A tryptophan on a beta strand, with several arginines around it, marked the binding site on the target, a copper-binding protein from Ideonella. The starting design was a 68-residue minibinder that met this surface with two helices. Every structure and binding outcome described here came from computation, and none was measured.

Target sequence, possibly one domain of the protein: MHVLPRRHLIQATGGSLALLACGLSLAHGSQLGDLTLDHPYAIPSAPGTTEGFAYLRLLRNSGRQTDRLLGGHTPVASAVLIQQREAQTWRSVDGLPIAAQSELPLRHDGAWRLSLQGLKAPLQAGDRFPLTLRFERSGSIELRVWVQQPRHTAA

Starting binder sequence: MPSPFTEEELDLMIDRLEDRIHDLNGAQFRAEQAGDAAEAQRLEIEIQALMRILAKVEAELAEVERQQ

Computed backbone of the complex, before any changes:
Amino acid sequence: MHVLPRRHLIQATGGSLALLACGLSLAHGSQLGDLTLDHPYAIPSAPGTTEGFAYLRLLRNSGRQTDRLLGGHTPVASAVLIQQREAQTWRSVDGLPIAAQSELPLRHDGAWRLSLQGLKAPLQAGDRFPLTLRFERSGSIELRVWVQQPRHTAA
Amino acid sequence: MPSPFTEEELDLMIDRLEDRIHDLNGAQFRAEQAGDAAEAQRLEIEIQALMRILAKVEAELAEVERQQ
């Protein structure tokens, strides 16, 4: 007499979750070759300053080779600098490597930023502006940056 | 008058509004590049409406935080 109920040792459940994950990975970010550039944003600039900052929620490289962000340009500023946080200051760098098969957040509370030098006008919440980014392998892409109120202060 | 929403509910509302506005900004940019002026204008109307809603929810969150 078999007292045990029918078996629920389920290996197929993992397959169903994988299908759901694939269905949930809709490409809402901008694509440039193997790169995904997700949710480009900026924050309002301080009154009286000519410096602003732009960010990405995420920069993903799903390719098999490292790429590098070399710089960019925008009609709203005179220059775009890539900066890395160094203790209590920021250092301009010639490029930002994005390793193969990796993701890099470039958020306002993180280690990287795009400094917009010589702003033509202050950045105000609700503004939207074009920003072109240039990558060593993948080429260039023009993004629409949205200036947002900062919500999640750096931890 | 106290808010009918908790801080957590307002944070969630803001997150969803921001995600949607980002998606619409991207879609509008692509519509403009494709020369689809009617689509770009329809998206502009929706973007502006959502930005107005977001500003209200952000103001409500600021009020809730001040009362704590």

The binder's first helix made most of the contacts. Its Glu18, Ile21 and His22 gathered around target Trp146, joined by Met51 and Leu54 from the second helix, while acidic side chains paired with target Arg57, Arg128, Arg144 and Arg151. Each trial made two mutations in the parent sequence, meaning the best binder up to that point, and was judged against it.

## Trial 1: Glu18 and Glu44

The mutations were Glu18 to Phe and Glu44 to Arg. Glu18 had rested on target Trp146, hydrogen-bonded to Gln148 and paired with Arg151, while Glu44, on the second helix, had formed a salt bridge with target Arg128.

The pair was predicted to weaken binding greatly and was dropped. The binder could no longer be placed reliably, so there were no new contacts to read. Removing two negative charges and adding a positive one probably suited this arginine-rich surface poorly.

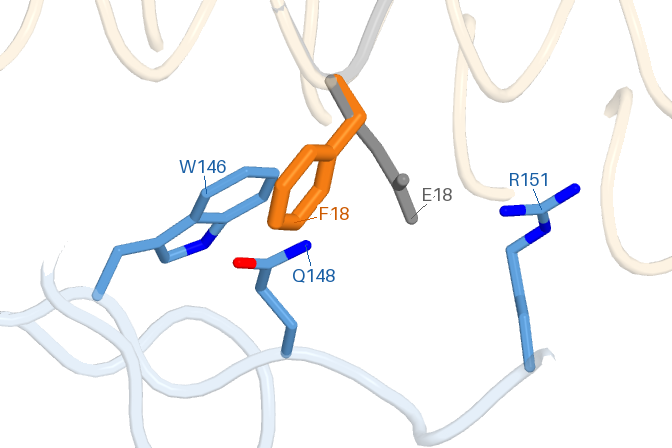
Glu18 to Phe, overlaid on the parent pose, with the old side chain gray, the new one orange, and target Trp146, Gln148 and Arg151 blue. In every panel, a dashed line is a polar contact in that particular model; the text goes by what most predictions agree on, which may be fewer bonds.

## Trial 2: Glu32 and Met51

Glu32 to Leu replaced the first-helix partner in a salt bridge with target Arg144, and Met51 to Glu replaced a side chain lying against target Gly126 and Trp146.

The modelled interface deteriorated sharply, and the parent sequence stayed. Leu32 only grazed Arg144, and Glu51 hydrogen-bonded to Trp146. That bond seemed poor compensation for a lost ion pair and lost nonpolar packing, though the two costs could not be separated.

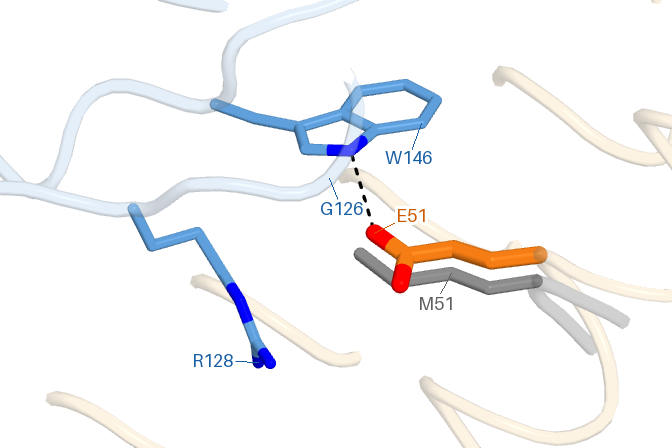
Met51 to Glu, with target Gly126, Arg128 and Trp146.

## Trial 3: Asp15 and Asp19

Asp15 to Gly and Asp19 to Asn changed first-helix residues that had formed salt bridges with target Arg151 and Arg57, respectively.

These mutations were predicted to be tolerated, but brought no clear gain and were not kept. Gly15 scarcely reached Arg151, whereas Asn19 hydrogen-bonded to Arg57 and leaned on target His39. Neither charge appeared essential, perhaps because the amide preserved a polar contact and other acids lay near Arg151.

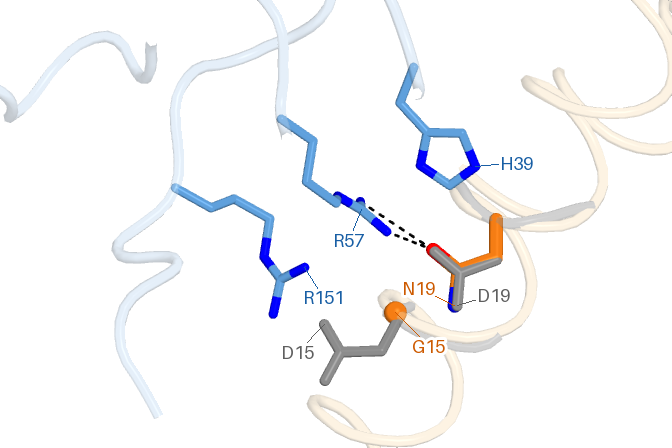
Asp15 to Gly and Asp19 to Asn, with the parent overlaid on the new pose beside target His39, Arg57 and Arg151.

## Trial 4: Glu44 and Leu54

Both mutations lay on the second helix: Glu44 to Met, at the salt bridge with target Arg128, and Leu54 to Ile, against target Trp146.

Together they were predicted to destabilize the complex and were discarded. Ile54 still met Trp146, but Met44 hardly touched Arg128. Binder Ile47 and Met51 settled against that arginine, and binder Gln28 lost its hydrogen bond to target Arg144. The missing salt bridge was the likelier cause.

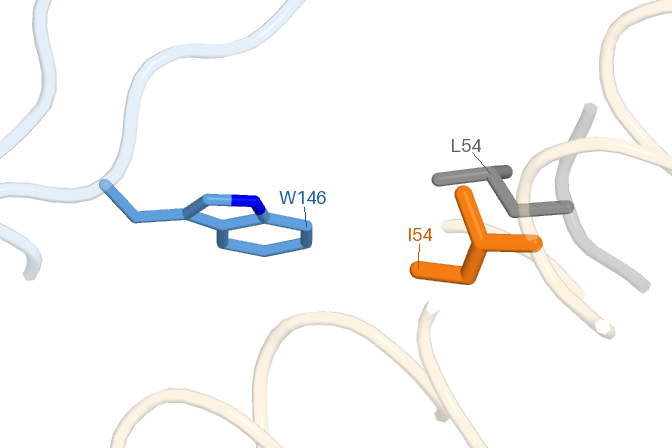
Leu54 to Ile, with target Trp146.

## Trial 5: Glu18 and Glu58

Glu18 to Arg reversed the charge of a residue contacting target Trp146, Gln148 and Arg151. Glu58 to Gln neutralized a second-helix residue resting on target Gln149.

Predicted binding was essentially unchanged, so the parent sequence stood. Arg18 kept only the Trp146 contact, Gln58 barely reached Gln149, and binder Ile14 and Asp15 let go of Arg151. This suggested that the contacts with that target loop contributed little.

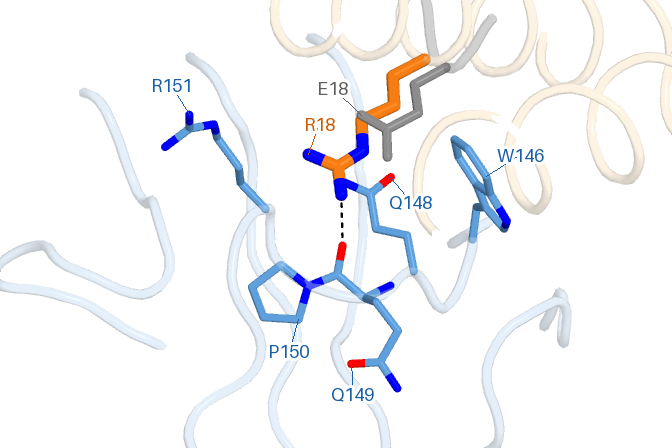
Glu18 to Arg, with target Trp146, Gln148, Gln149 and Arg151.

## Trial 6: Asn25 and Phe29

Next came Asn25 to Asp and Phe29 to Arg, both on the first helix. Asn25 had hydrogen-bonded to target Arg128, and Phe29 had covered the target strand from Glu142 through Leu143 to Arg144.

The modelled interface deteriorated, and neither mutation was retained. Asp25 formed salt bridges with Arg128 and Arg144, but Arg29, while bonding to the Glu142 backbone, brought its positive charge close to Arg144. The binder shifted, and its Glu18 and Leu54 left target Trp146. Repulsion and lost packing may have outweighed the new ion pairs.

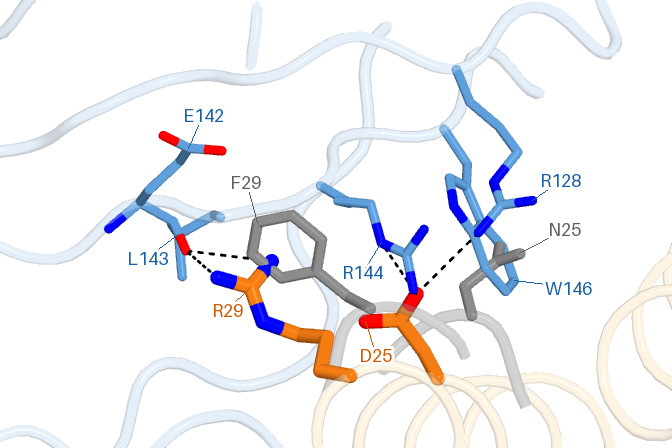
Asn25 to Asp and Phe29 to Arg, with target Arg128, Glu142, Arg144 and Trp146.

## Trial 7: Glu18 and Asp19

Glu18 to Phe was paired this time with Asp19 to Leu. The glutamate had contacted target Trp146, Gln148 and Arg151, and the aspartate had paired with target Arg57.

This combination was predicted to be severely damaging and was set aside. No dependable binding pose emerged. Since both positions had given up their charge harmlessly before, the bulky hydrophobic replacements were a more plausible cause than charge loss alone.

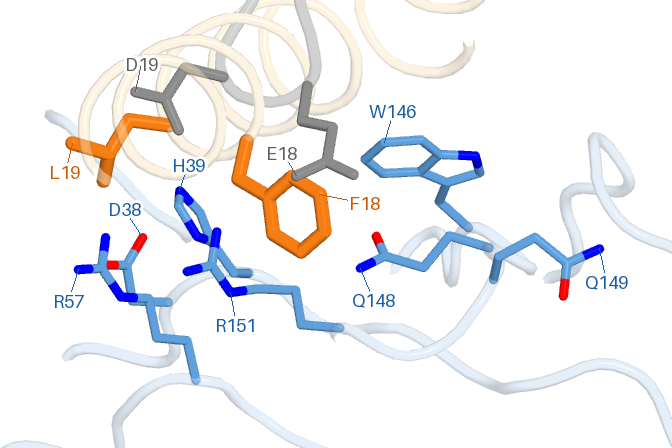
Glu18 to Phe and Asp19 to Leu, with target His39, Arg57, Trp146, Gln148 and Arg151.

## Trial 8: Asn25 and Glu44

Asn25 to Asp and Glu44 to Asn altered two partners of target Arg128, which had held it by a hydrogen bond and a salt bridge, respectively.

The exchange was predicted to weaken binding, leaving the parent sequence in place. Asp25 again paired with target Arg128 and Arg144, but Asn44 made no lasting contact, and binder Glu18 lost target Trp146 and Gln148. An acid at position 25 apparently could not stand in for one at 44, and may itself have disturbed the fit.

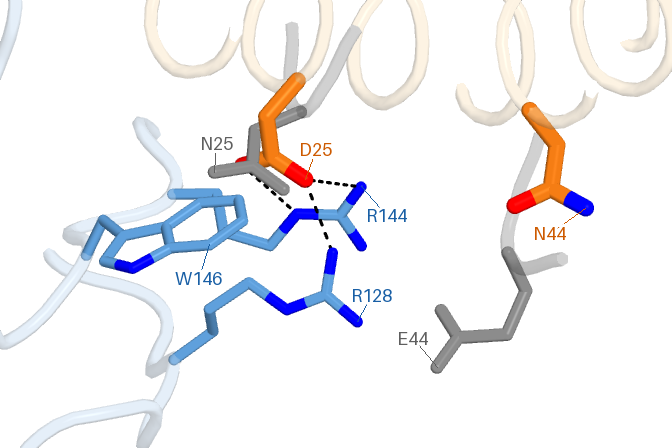
Asn25 to Asp and Glu44 to Asn, with target Arg128, Arg144 and Trp146.

## Trial 9: Asn25 and Phe29

Asn25 to Pro replaced a hydrogen-bonding partner of target Arg128, and Phe29 to Tyr added a hydroxyl to the ring lying over target Glu142, Leu143 and Arg144.

A large destabilization of the complex was predicted, and the variant was dropped. Its position on the target was too uncertain to assign contacts. Proline, which lacks the backbone amide hydrogen a helix relies on, was the natural suspect, although the tyrosine was never tested alone.

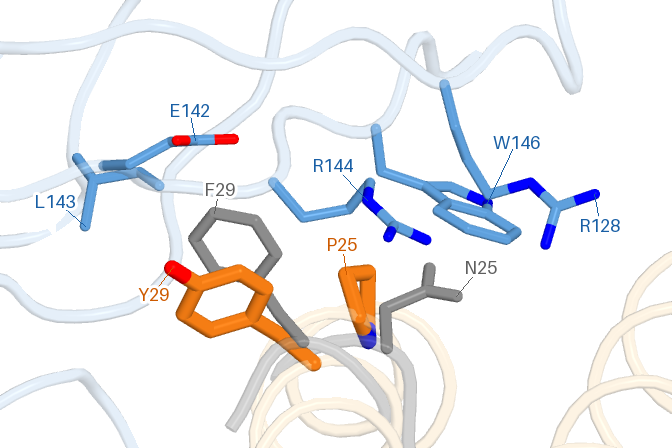
Asn25 to Pro and Phe29 to Tyr, with target Arg128, Glu142, Leu143 and Arg144.

## Trial 10: Ile14 and Ile21

Ile14 to Thr and Ile21 to Gln put polar groups where the first helix had rested on target Arg151 and Trp146, respectively.

The modelled interface was about as good as before, and the parent sequence was retained. Both new side chains kept those contacts. Binder Asn25 moved its hydrogen bonding from target Arg128 to Arg144 and met Trp146, which binder Glu18 left. Neither position seemed to require a strictly hydrophobic residue.

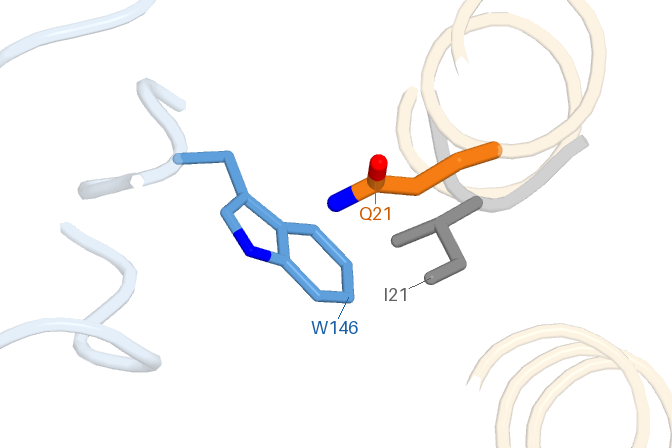
Ile21 to Gln, with target Trp146.

## Trial 11: Gly26 and Gln28

The first-helix mutations here were Gly26 to Glu and Gln28 to Ser. Gly26 had made no consistent contact, while Gln28 had hydrogen-bonded to target Arg128 and Arg144.

The pair was predicted to strengthen binding greatly, and this variant became the parent sequence. Glu26 lay against target Ser30 and hydrogen-bonded to it, while Ser28 only brushed Arg144. Binder Asn25 gained a bond to the Arg144 backbone, and binder Asp19 met target His39. Replacing glycine may have both steadied the helix and extended the interface, but the smaller serine could also have helped the fit.

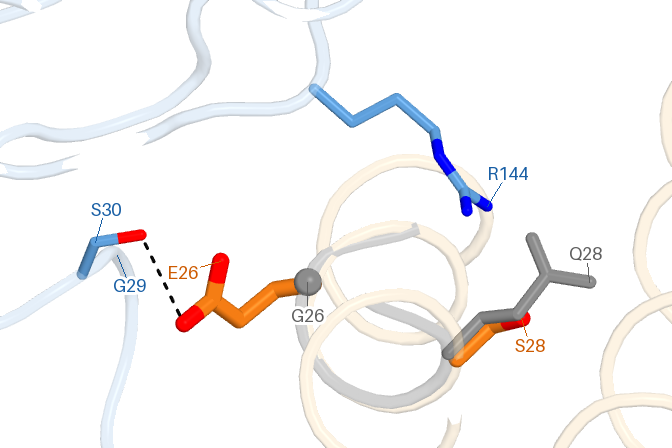
Gly26 to Glu and Gln28 to Ser, with the earlier binder overlaid on the new pose beside target Gly29, Ser30 and Arg144.

## Trial 12: Arg30 and Glu65

Arg30 to Asn shortened a first-helix side chain that hydrogen-bonded to target Ser30 and the Glu142 backbone. Glu65 to Leu changed a second-helix residue with no regular target partner.

Weaker binding was predicted, so neither was adopted. Neither new residue held a target contact, and binder Gln33 lost its hydrogen bond to Glu142. Asparagine was probably too short to do the arginine's job.

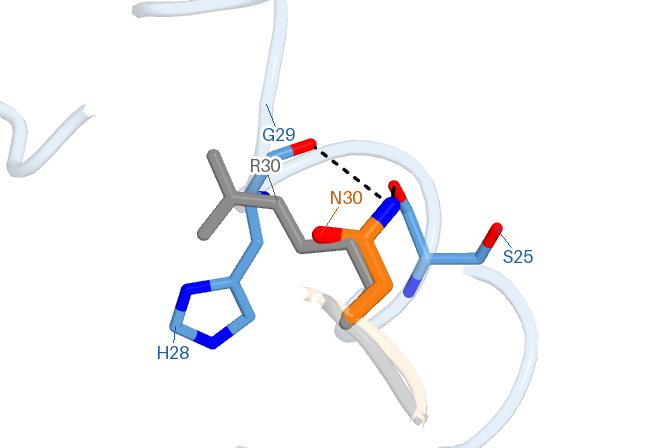
Arg30 to Asn, with the parent overlaid on the new pose beside target Ser25, His28 and Gly29.

## Trial 13: Asp19 and Glu44

This trial combined Asp19 to Ser with Glu44 to Gly. Asp19 had touched target His39 and paired with Arg57, and Glu44 by now bridged target Arg128 and Arg144.

The mutations were predicted to be highly damaging and were discarded. No trustworthy pose remained to explain why. Losing the Glu44 salt bridges and putting glycine in a helix were plausible causes, though the serine may have contributed.

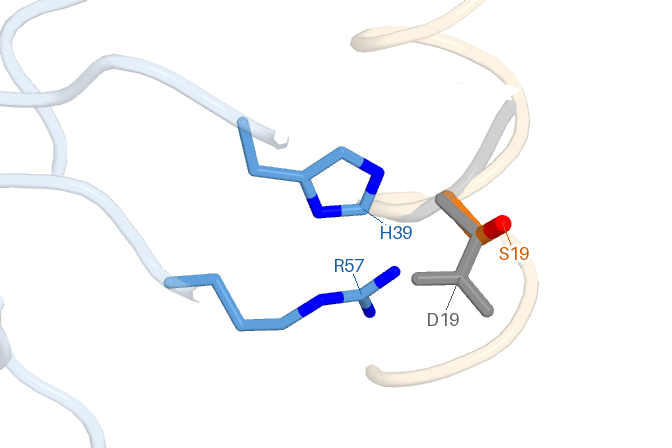
Asp19 to Ser, overlaid on the parent pose, with target His39 and Arg57.

## Trial 14: Glu26 and Glu44

Glu26 to Gln and Glu44 to Gln turned two acids into amides. The former had bonded to target Ser30, and the latter had paired with target Arg128 and Arg144.

The modelled interface deteriorated markedly, and the parent sequence stayed. Gln26 turned to Arg144 and bonded to its backbone, while Gln44 kept just a hydrogen bond to Arg128. Binder Asn25 and Arg30 also lost hydrogen bonds. An amide at position 44 seemed a poor substitute for a charge between arginines.

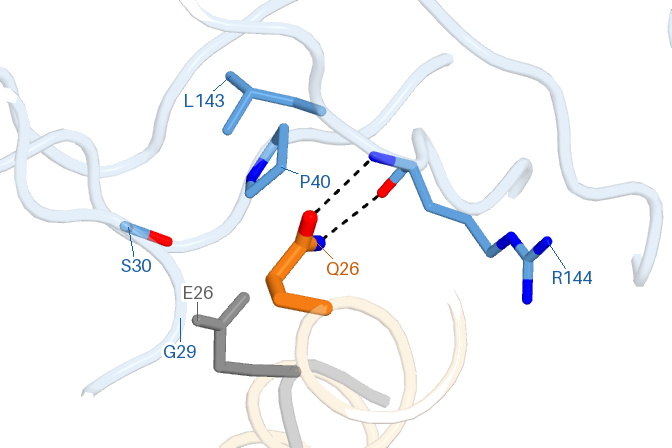
Glu26 to Gln, with target Ser30, Pro40, Leu143 and Arg144.

## Trial 15: Glu26 and Phe29

Glu26 to Gln, at the contact with target Ser30, now came with Phe29 to Leu, over target Glu142, Leu143 and Arg144.

This pairing was predicted to be advantageous and gave the new parent sequence. Gln26 again lay against Arg144 and bonded to its backbone, as binder Asn25 gave up its own bond there. Leu29 covered the same strand residues as the ring had, suggesting that aromaticity was unnecessary. Neither mutation could be credited alone, but the contrast with trial 14 pointed to Glu44 to Gln as the harmful change there.

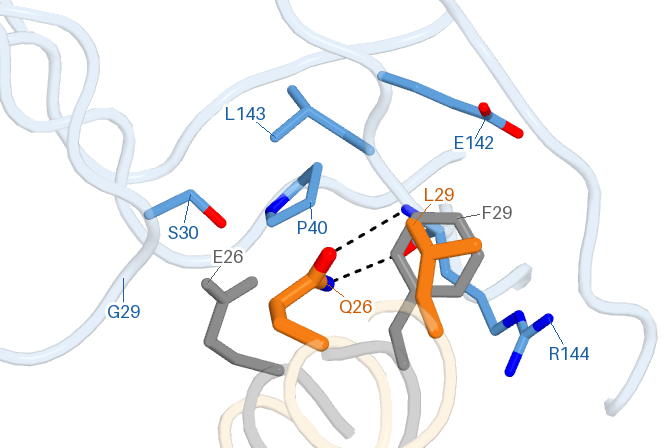
Glu26 to Gln and Phe29 to Leu, with target Ser30, Glu142, Leu143 and Arg144.

## Trial 16: His22 and Leu29

His22 to Gln changed a residue that touched target His39 and Trp146 and hydrogen-bonded to Gln148. Leu29 to Glu placed a charge where leucine had covered target Glu142 through Arg144.

The mutations were predicted to destabilize the complex and were not kept. Gln22 preserved the packing but bonded to the backbone of target Pro40 instead. Glu29 paired with Arg144 yet sat near Glu142, whose backbone bond to binder Arg30 was lost. With opposite charges side by side on this strand, either charge at position 29 probably met some repulsion.

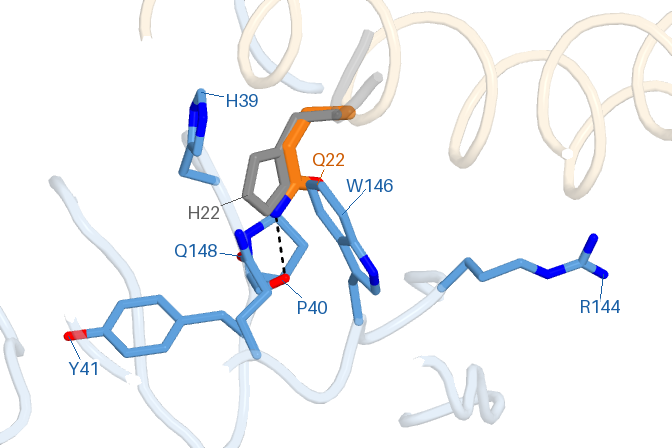
His22 to Gln, with target His39, Pro40, Trp146 and Gln148.

## The resulting binder

The best design was that of trial 15, which differed from the start by Gly26 to Gln, Gln28 to Ser and Phe29 to Leu. Its interface was modelled with confidence, and it was predicted to bind far better than the starting design.

Final binder sequence: MPSPFTEEELDLMIDRLEDRIHDLNQASLRAEQAGDAAEAQRLEIEIQALMRILAKVEAELAEVERQQ

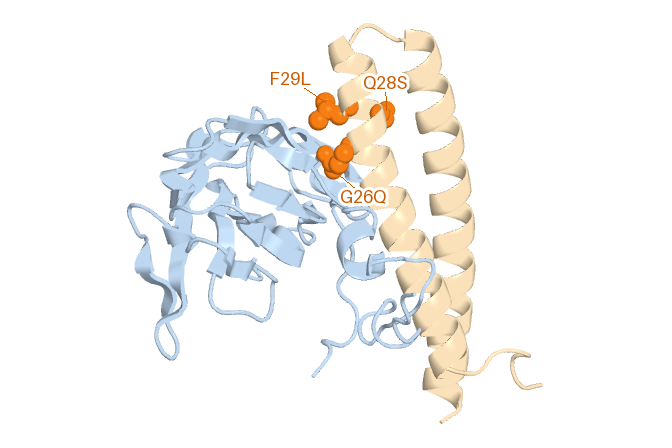
The whole final complex, with the target pale blue, the binder pale orange and the side chains that differ from the start as orange spheres.

The predictions favored an acid at binder position 44, facing target Arg128 and Arg144. Every variant that lost this glutamate fared worse, although each carried a second mutation. Along the target strand from Glu142 to Arg144, they favored a hydrophobic residue at binder position 29, a long polar one at 26 together with serine at 28, and retention of Asn25, Arg30 and Glu32. Target Trp146 stayed enclosed by binder Glu18, Ile21, His22, Met51 and Leu54, with arginine at 18 or glutamine at 21 also tolerated. Aspartate or asparagine at binder position 19 suited target Arg57, while the contacts with target Arg151 were more forgiving.

Within the limits of paired mutations, the predictions argued against a charge at binder position 29 or 51, aspartate or proline at 25, phenylalanine at 18, and leucine in place of the acids at 19 and 32. New salt bridges did not by themselves improve predicted binding, and the favored designs added contacts while preserving the packing around the target's tryptophan.